# Designing a nanobody against Replication protein A 14 kDa subunit

The target is Replication protein A 14 kDa subunit from Heteroscleromorpha: MDGPKTRVNFSMLPKHAGQYVCVVGKNLGVGPGGMTLSLETSDQQKMTAHFSKPQKDPLSAYVELVGKVGPDLSLQVERAVSFGSEFDLDAYNEVVQLSAQLPAIFPSSSY

The starting nanobody, numbered sequentially rather than by an antibody scheme, is: QVQLQESGGGLVQAGGSLRLSCAASGRTFSLNSMGWFRKAPGKEREFVAAIRWSVDYIYYADSVKGRFAFSRDNAKNTVYLQMNSLKPEDTAVYYCVAKDRNAGGTLYYGENAYWGQGTQVTVSS

Co-folded model of the target and the binder:
Amino acid sequence: MDGPKTRVNFSMLPKHAGQYVCVVGKNLGVGPGGMTLSLETSDQQKMTAHFSKPQKDPLSAYVELVGKVGPDLSLQVERAVSFGSEFDLDAYNEVVQLSAQLPAIFPSSSY
Amino acid sequence: QVQLQESGGGLVQAGGSLRLSCAASGRTFSLNSMGWFRKAPGKEREFVAAIRWSVDYIYYADSVKGRFAFSRDNAKNTVYLQMNSLKPEDTAVYYCVAKDRNAGGTLYYGENAYWGQGTQVTVSS
């Protein structure tokens, strides 16, 4: 699990079901017992992240989550990193959208 | 406020088929998910199938995958559940559920969702 993980927004999740991804978003709150987090993605979709253990430390307003995409497009989190109180989600969304298009943009480039 | 009206339940022999419908009315423009749960006597309610509108993604419980097919008619704000190869263990009250885009989370657990009144499905052996 230590290799690079594809950075995604919510619209990309169906193509990654059952796979590990990296999602950055706005922390909307931790649920009862610290076992879940509600996240607003960079494309303004709300999703649920599930932890295997209660979260001990508070997570910041913006977070990076690495985890496995569930069949309901939730995330089973393996690692969470706080990004602080400010983060440019619009810029992040542009980057992930462009990165998803790079193979499609260049696969037929036989120059 | 959203109202959900289920129909299409009934009695069917094992191996048979039924099609459930759920029509949504009211403030339906804010919904991002609709789906089905079921409740059998003496058991907890169980997720069956749902759609996430924003990504046109349909998902199923493992117990019904391959036998049940979810579909929708966006013009009528209606979703359907085609139930094939029915078994006695599919006997339950089937509930239509819907979730507002602002409620957060997934429909998989039924949290913060609108619920219909339910329709009985009985599968005899």
């Amino acid at each position: 699990m230590d290799g690079p993980k594809t950075r995604v927004n919510f619209s990309m999740l169906p193509k990654h079901a059952g796979q590990y991804v990296c999602v950055v978003g706005k922390n909307l709150g931790v649920g009862p017992g610290g076992m879940t987090l509600s996240l607003e993605t960079s494309d303004q979709q709300k999703m649920t992240a599930h932890f295997s253990k209660p979260q001990k430390d508070p997570l910041s307003a913006y977070v990076e989550l690495v985890g496995k995409v569930g069949p309901d497009l939730s995330l089973q989190v393996e690692r969470a990193v706080s990004f602080g109180s400010e983060f440019d989600l619009d810029a992040y969304n542009e980057v992930v959208q462009l990165s998803a298009q790079l193979p499609a943009i260049f696969p037929s480039s036989s120059y | 406020q959203v109202q959900l009206q289920e129909s299409g339940g009934g009695l069917v022999q094992a191996g048979g088929s039924l099609r459930l419908s759920c029509a949504a009315s009211g403030r339906t423009f804010s919904l991002n998910s609709m789906g089905w749960f079921r409740k059998a006597p003496g058991k907890e309610r169980e997720f069956v199938a749902a759609i996430r509108w924003s990504v046109d993604y349909i998902y199923y419980a493992d117990s019904v995958k391959g036998r049940f097919a979810f579909s929708r008619d966006n013009a009528k704000n209606t979703v359907y559940l085609q139930m094939n190869s029915l078994k006695p263990e599919d006997t339950a009250v089937y509930y239509c559920v819907a979730k507002d885009r602002n409620a957060g989370g997934t429909l998989y657990y039924g949290e913060n969702a609108y619920w219909g009144q339910g329709t009985q499905v009985t599968v005899s052996s």

All structures and outcomes here are computed predictions, not experimental measurements.

Trial 1. Y59R replaces a tyrosine in the binder's CDR2 that rests against the target loop residues P71 and D72. In this variant, predicted recognition of the target is far poorer than in the running best, which is the starting design. No reliable bound arrangement emerges. Arginine could in principle pair with the acidic D72, but a flat aromatic ring lying against proline probably matters more here.

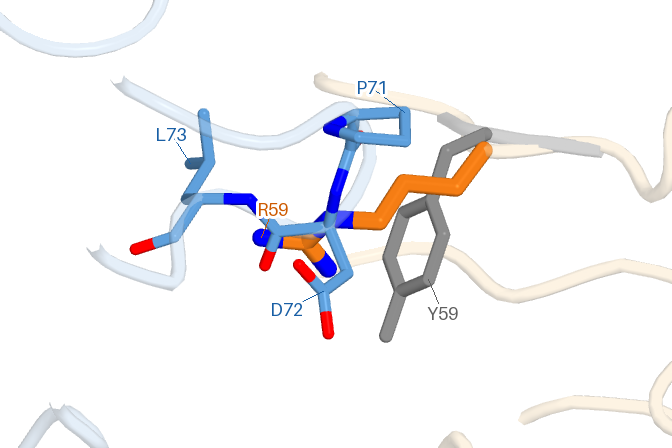
Y59R laid onto the earlier design's pose, with the old side chain gray, the new one orange, and target residues P71, D72 and L73 blue. These views use one predicted model apiece and draw its polar contacts as dashes; a bond that most other predictions lack is treated as absent in the text.

Trial 2. G104A/Y108M alters two CDR3 residues: G104 has no steady contact with the target, and Y108 lies against target D72. The predicted effect on target engagement is an improvement, and this variant becomes the running best. A104 only grazes target S38, while M108 covers both P71 and D72. Flexible methionine may fit this loop better, and alanine may stiffen CDR3, but their contributions cannot be separated.

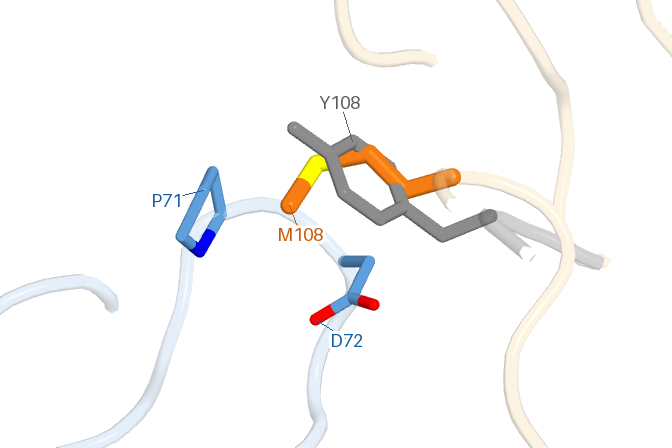
Y108M beside target residues P71 and D72.

Trial 3. Y57W/Y59I replaces two CDR2 tyrosines. Y57 sits against target P14, P71 and L73 and hydrogen-bonds to the P71 backbone, while Y59 covers P71 and D72. With these changes, modelled binding appears greatly diminished, and the binder cannot be placed with confidence. Tryptophan is bulkier and lacks the hydroxyl, and isoleucine has no ring, so either or both could be responsible.

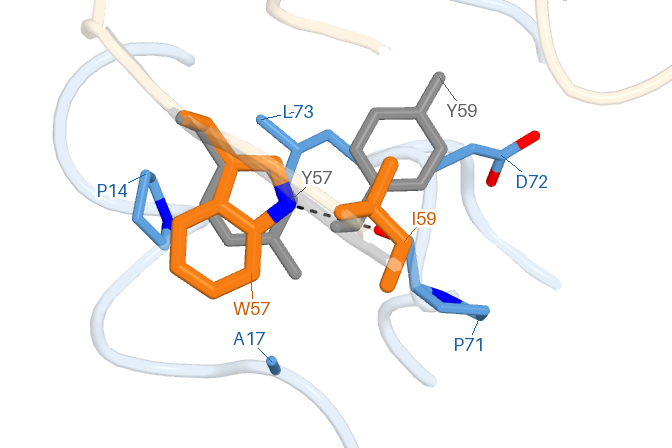
Y57W/Y59I with target residues P14, A17, P71, D72 and L73.

Trial 4. Y59K puts lysine in place of the CDR2 ring that covers target P71 and D72. For this variant, we'd expect binding to be much weaker than the running best's. No dependable pose is found. As with arginine, a flexible, positively charged chain seems a poor substitute for the ring, even beside an aspartate.

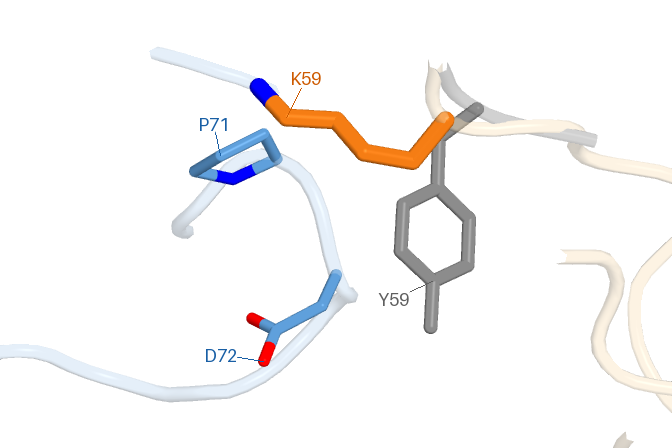
Y59K laid onto the earlier design's pose, with target residues P71 and D72.

Trial 5. Y57L changes the CDR2 tyrosine that touches target P14, P71 and L73 and bonds to the P71 backbone. Predicted recognition is poorer than in the running best. The binder shifts, bringing L57 against target F10, S11 and P14. Binder N32 gains a hydrogen bond to target Q45, and binder F47 meets P71 and D72, but binder V55 leaves F10 and P14, and binder Y59 leaves P71. Leucine apparently lacks the reach and the hydroxyl needed to hold the original arrangement.

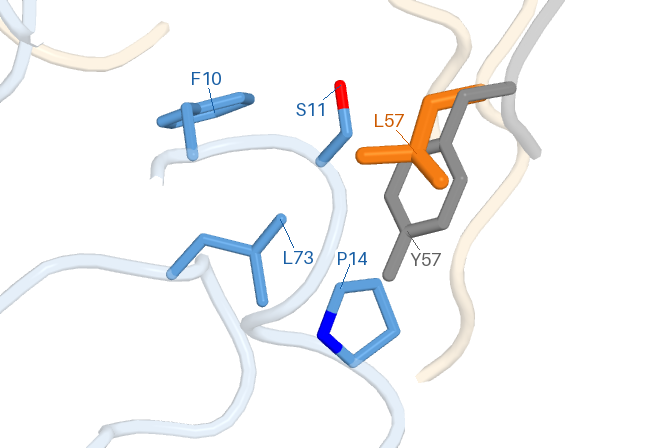
Y57L with target residues F10, S11, P14 and L73, the old binder laid onto the new pose.

Trial 6. Y109R replaces a CDR3 tyrosine that leans on H50, in a target strand. Computed target engagement improves, so the running best now carries G104A/Y108M/Y109R. R109 still lies against H50 and also hydrogen-bonds to it, while binder T106 loses its hydrogen bond to target D72. Arginine probably suits this site because it can both rest on the histidine ring and donate a hydrogen bond.

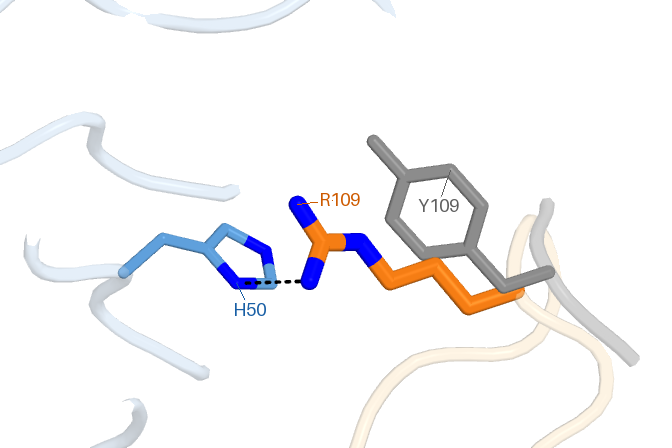
Y109R beside target residue H50.

Trial 7. R52I removes a CDR2 arginine that contacts target F10 and hydrogen-bonds to Q45 and the K46 backbone. In its presence, predicted binding appears essentially unaffected, and the running best keeps R52. I52 nestles against target F10 and L73, and binder T106 touches and hydrogen-bonds to D72 again. These gains plausibly offset the lost polar bonds.

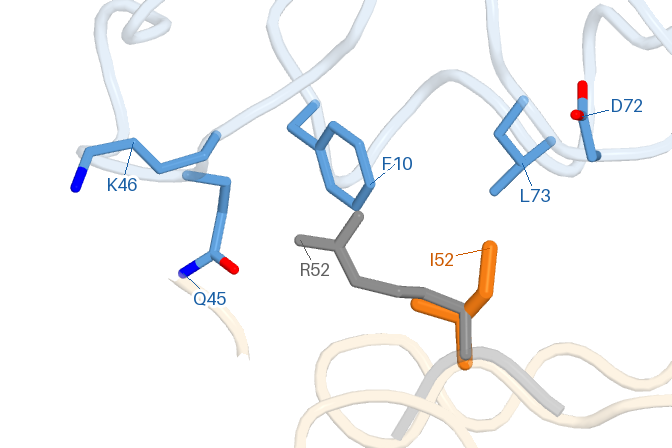
R52I with target residues F10, Q45, K46, D72 and L73.

Trial 8. V55A shortens a CDR2 valine that sits against the target's helical residues F10, S11 and P14. We'd expect this variant to bind far more weakly than the running best. It has no well-defined position on the target. Valine's two extra methyl groups probably fill space on this largely nonpolar patch that alanine leaves empty.

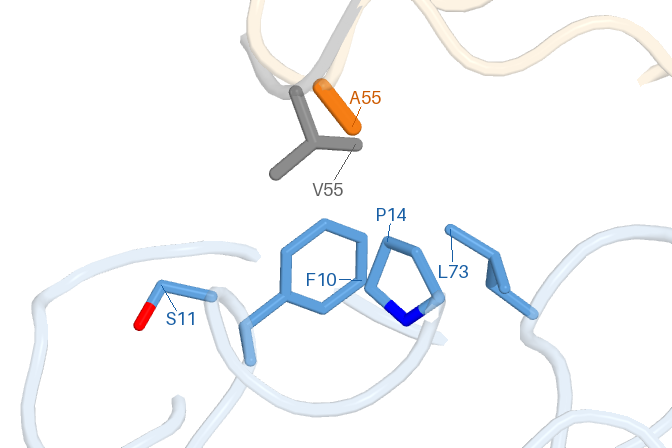
V55A laid onto the earlier design's pose, with target residues F10, S11, P14 and L73.

Trial 9. S54I/G105S changes S54 in CDR2, which hydrogen-bonds to target Q45, and G105 in CDR3, whose backbone bonds to target T48. Predicted recognition is far poorer than in the running best. I54 touches Q45 without bonding, while S105 keeps the backbone bond. Binder A104 gains contact with S38 and backbone bonds to T48, but binder T106 leaves T48, M108 leaves P71, and R109 loses its bond to H50. Losing the hydroxyl at position 54 is one plausible cause, though the rearranged CDR3 contacts could also matter.

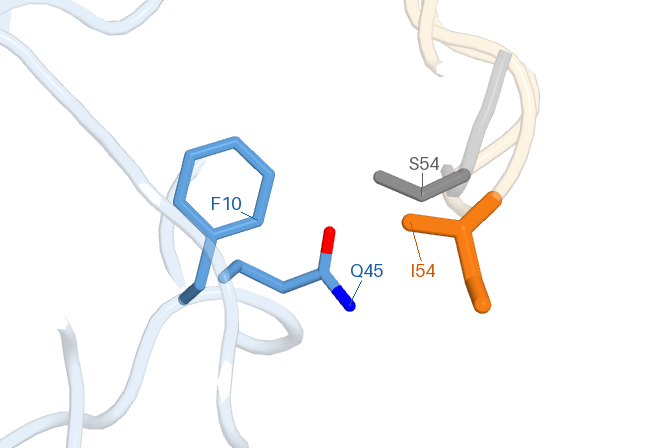
S54I with target residues F10 and Q45.

Trial 10. R101Y replaces a CDR3 arginine that only brushes target K46. The modelled effect on engagement is a large reduction relative to the running best. The pose moves, Y101 just reaches target D88, and binder R109 loses its hydrogen bond to H50. The slight contact made by R101 does not explain so large a loss; an effect on loop shape or charge is possible.

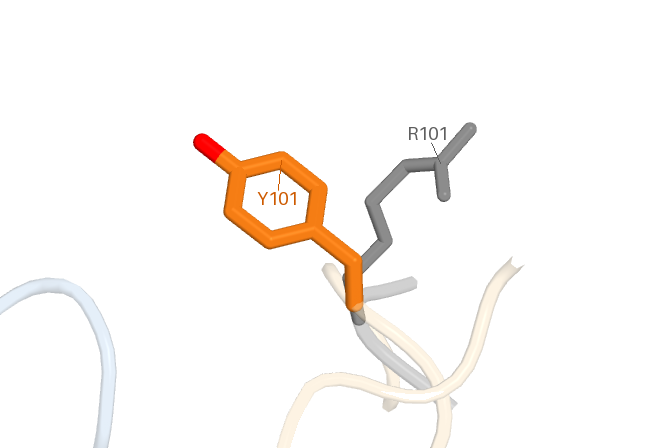
R101Y, the old binder laid onto the new pose, with no target residue near enough to draw.

Trial 11. V55W enlarges the CDR2 valine that meets target F10, S11 and P14. With this change, predicted binding appears sharply diminished, and no convincing complex forms in the model. Tryptophan is probably too large for the space. Taken with V55A, this suggests that the site selects for size and shape as well as nonpolar character.

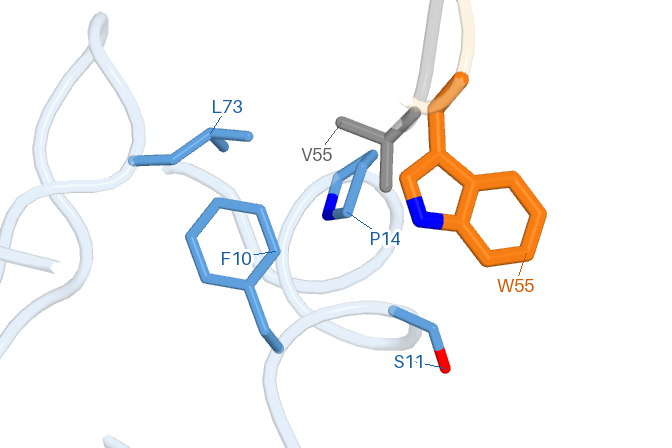
V55W laid onto the earlier design's pose, with target residues F10, S11, P14 and L73.

Trial 12. S54K replaces the CDR2 serine that hydrogen-bonds to target Q45. Here we'd expect much weaker binding than the running best's. K54 lies against Q45 without a hydrogen bond, and binder R52 loses its own bond to Q45, although binder T106 regains one to D72. Neither lysine nor isoleucine reproduces serine's bond, which suggests that a small hydroxyl side chain fits best beside this glutamine.

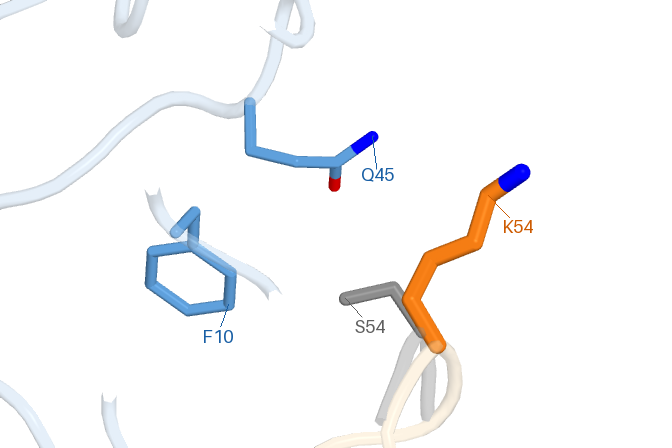
S54K with target residues F10 and Q45.

Trial 13. Y57I places isoleucine where the CDR2 tyrosine spans target P14, P71 and L73 and bonds to the P71 backbone. Computed recognition is far poorer than in the running best, and the binder's placement is uncertain. Like leucine, isoleucine lacks both ring and hydroxyl. Its branch close to the backbone may make it still harder to accommodate.

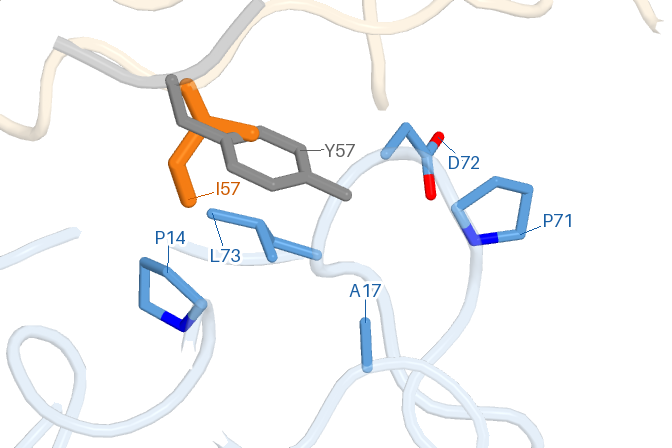
Y57I laid onto the earlier design's pose, with target residues P14, A17, P71, D72 and L73.

Trial 14. T106H/R109Q alters CDR3, where T106 contacts target T48 and R109 both rests on and hydrogen-bonds to target H50. Predicted engagement is greatly reduced relative to the running best. H106 lies against H50 and bonds to H50 and D72, while Q109 makes no lasting contact. The new hydrogen bonds may fail to replace what arginine supplies, but histidine could also carry a cost of its own.

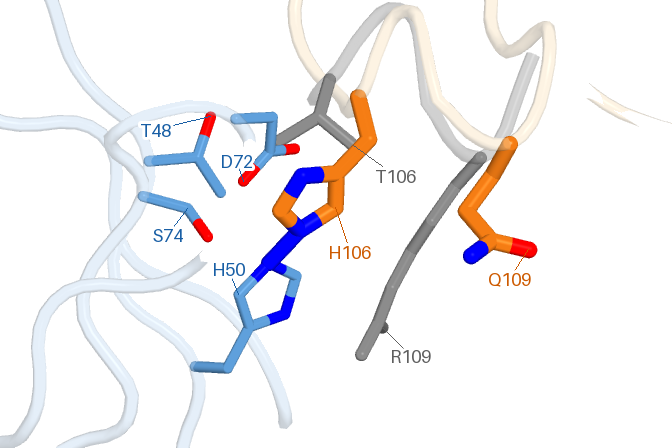
T106H/R109Q with target residues T48, H50, D72 and S74.

Trial 15. R52L/T106R changes R52 in CDR2, which touches target F10 and bonds to Q45 and the K46 backbone, and T106 in CDR3, which touches target T48. In the presence of this pair, modelled binding appears much diminished, with no trustworthy pose. Because isoleucine is tolerated at position 52, crowding by R106 is a reasonable suspicion. Leucine has a different shape from isoleucine, however, and neither change is tested alone.

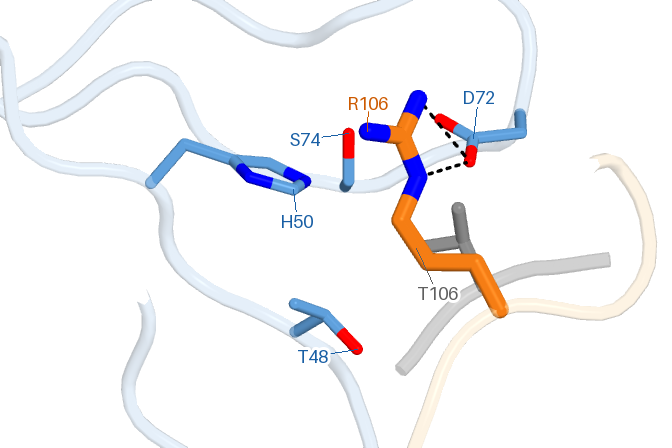
T106R with target residues T48, H50, D72 and S74.

Trial 16. Y59N puts a small, neutral amide in place of the CDR2 ring on target P71 and D72. For this variant, we'd expect binding to be weaker than the running best's. N59 keeps only the P71 contact, while binder T106 leaves T48 to touch and hydrogen-bond to D72. Asparagine seems less disruptive than the long, positively charged side chains, but it covers less of the loop than tyrosine does.

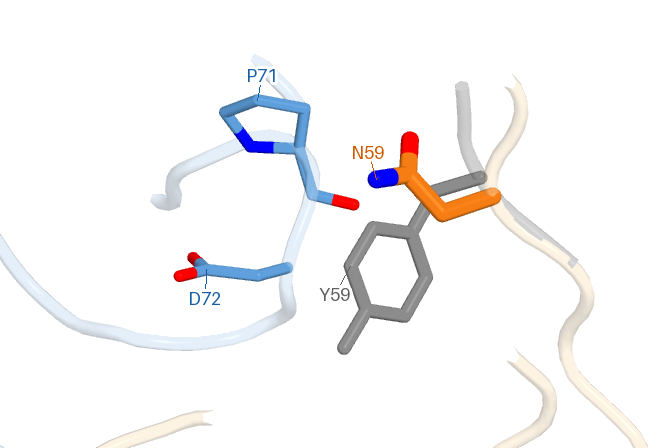
Y59N beside target residues P71 and D72.

The best design overall carries G104A/Y108M/Y109R. It is predicted to bind far better than the starting nanobody, with moderate confidence in the modelled interface.

Its sequence is: QVQLQESGGGLVQAGGSLRLSCAASGRTFSLNSMGWFRKAPGKEREFVAAIRWSVDYIYYADSVKGRFAFSRDNAKNTVYLQMNSLKPEDTAVYYCVAKDRNAAGTLMRGENAYWGQGTQVTVSS

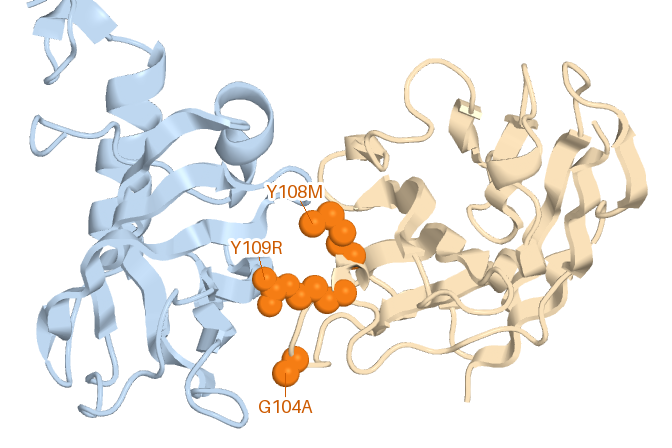
The whole final complex, with the target pale blue, the binder pale orange, and the side chains that differ from the start as orange spheres.

Against this target, the predictions favor a CDR2 that closely fits the surface formed by target F10, P14 and P71 to L73. They prefer a compact, nonpolar valine at binder position 55 and tyrosines at 57 and 59, whose rings lie against the target's prolines, with Y57 also bonding to the P71 backbone. Position 54 does best with a small hydrogen-bonding serine facing target Q45. Position 52 accepts either arginine's polar bonds or isoleucine's nonpolar contacts.

In CDR3, the predictions favor arginine at 109 against target H50, and methionine at 108 over target P71 and D72 in combination with alanine at 104. Binder N102 bonds to target K46, and binder G105 and T106 meet target T48. The predictions disfavor shrinking or greatly enlarging V55, aliphatic replacements for Y57, long positively charged side chains at 54 or 59, asparagine at 59, and tyrosine at 101. Larger residues at 106 also warrant caution, although they appear only in paired changes.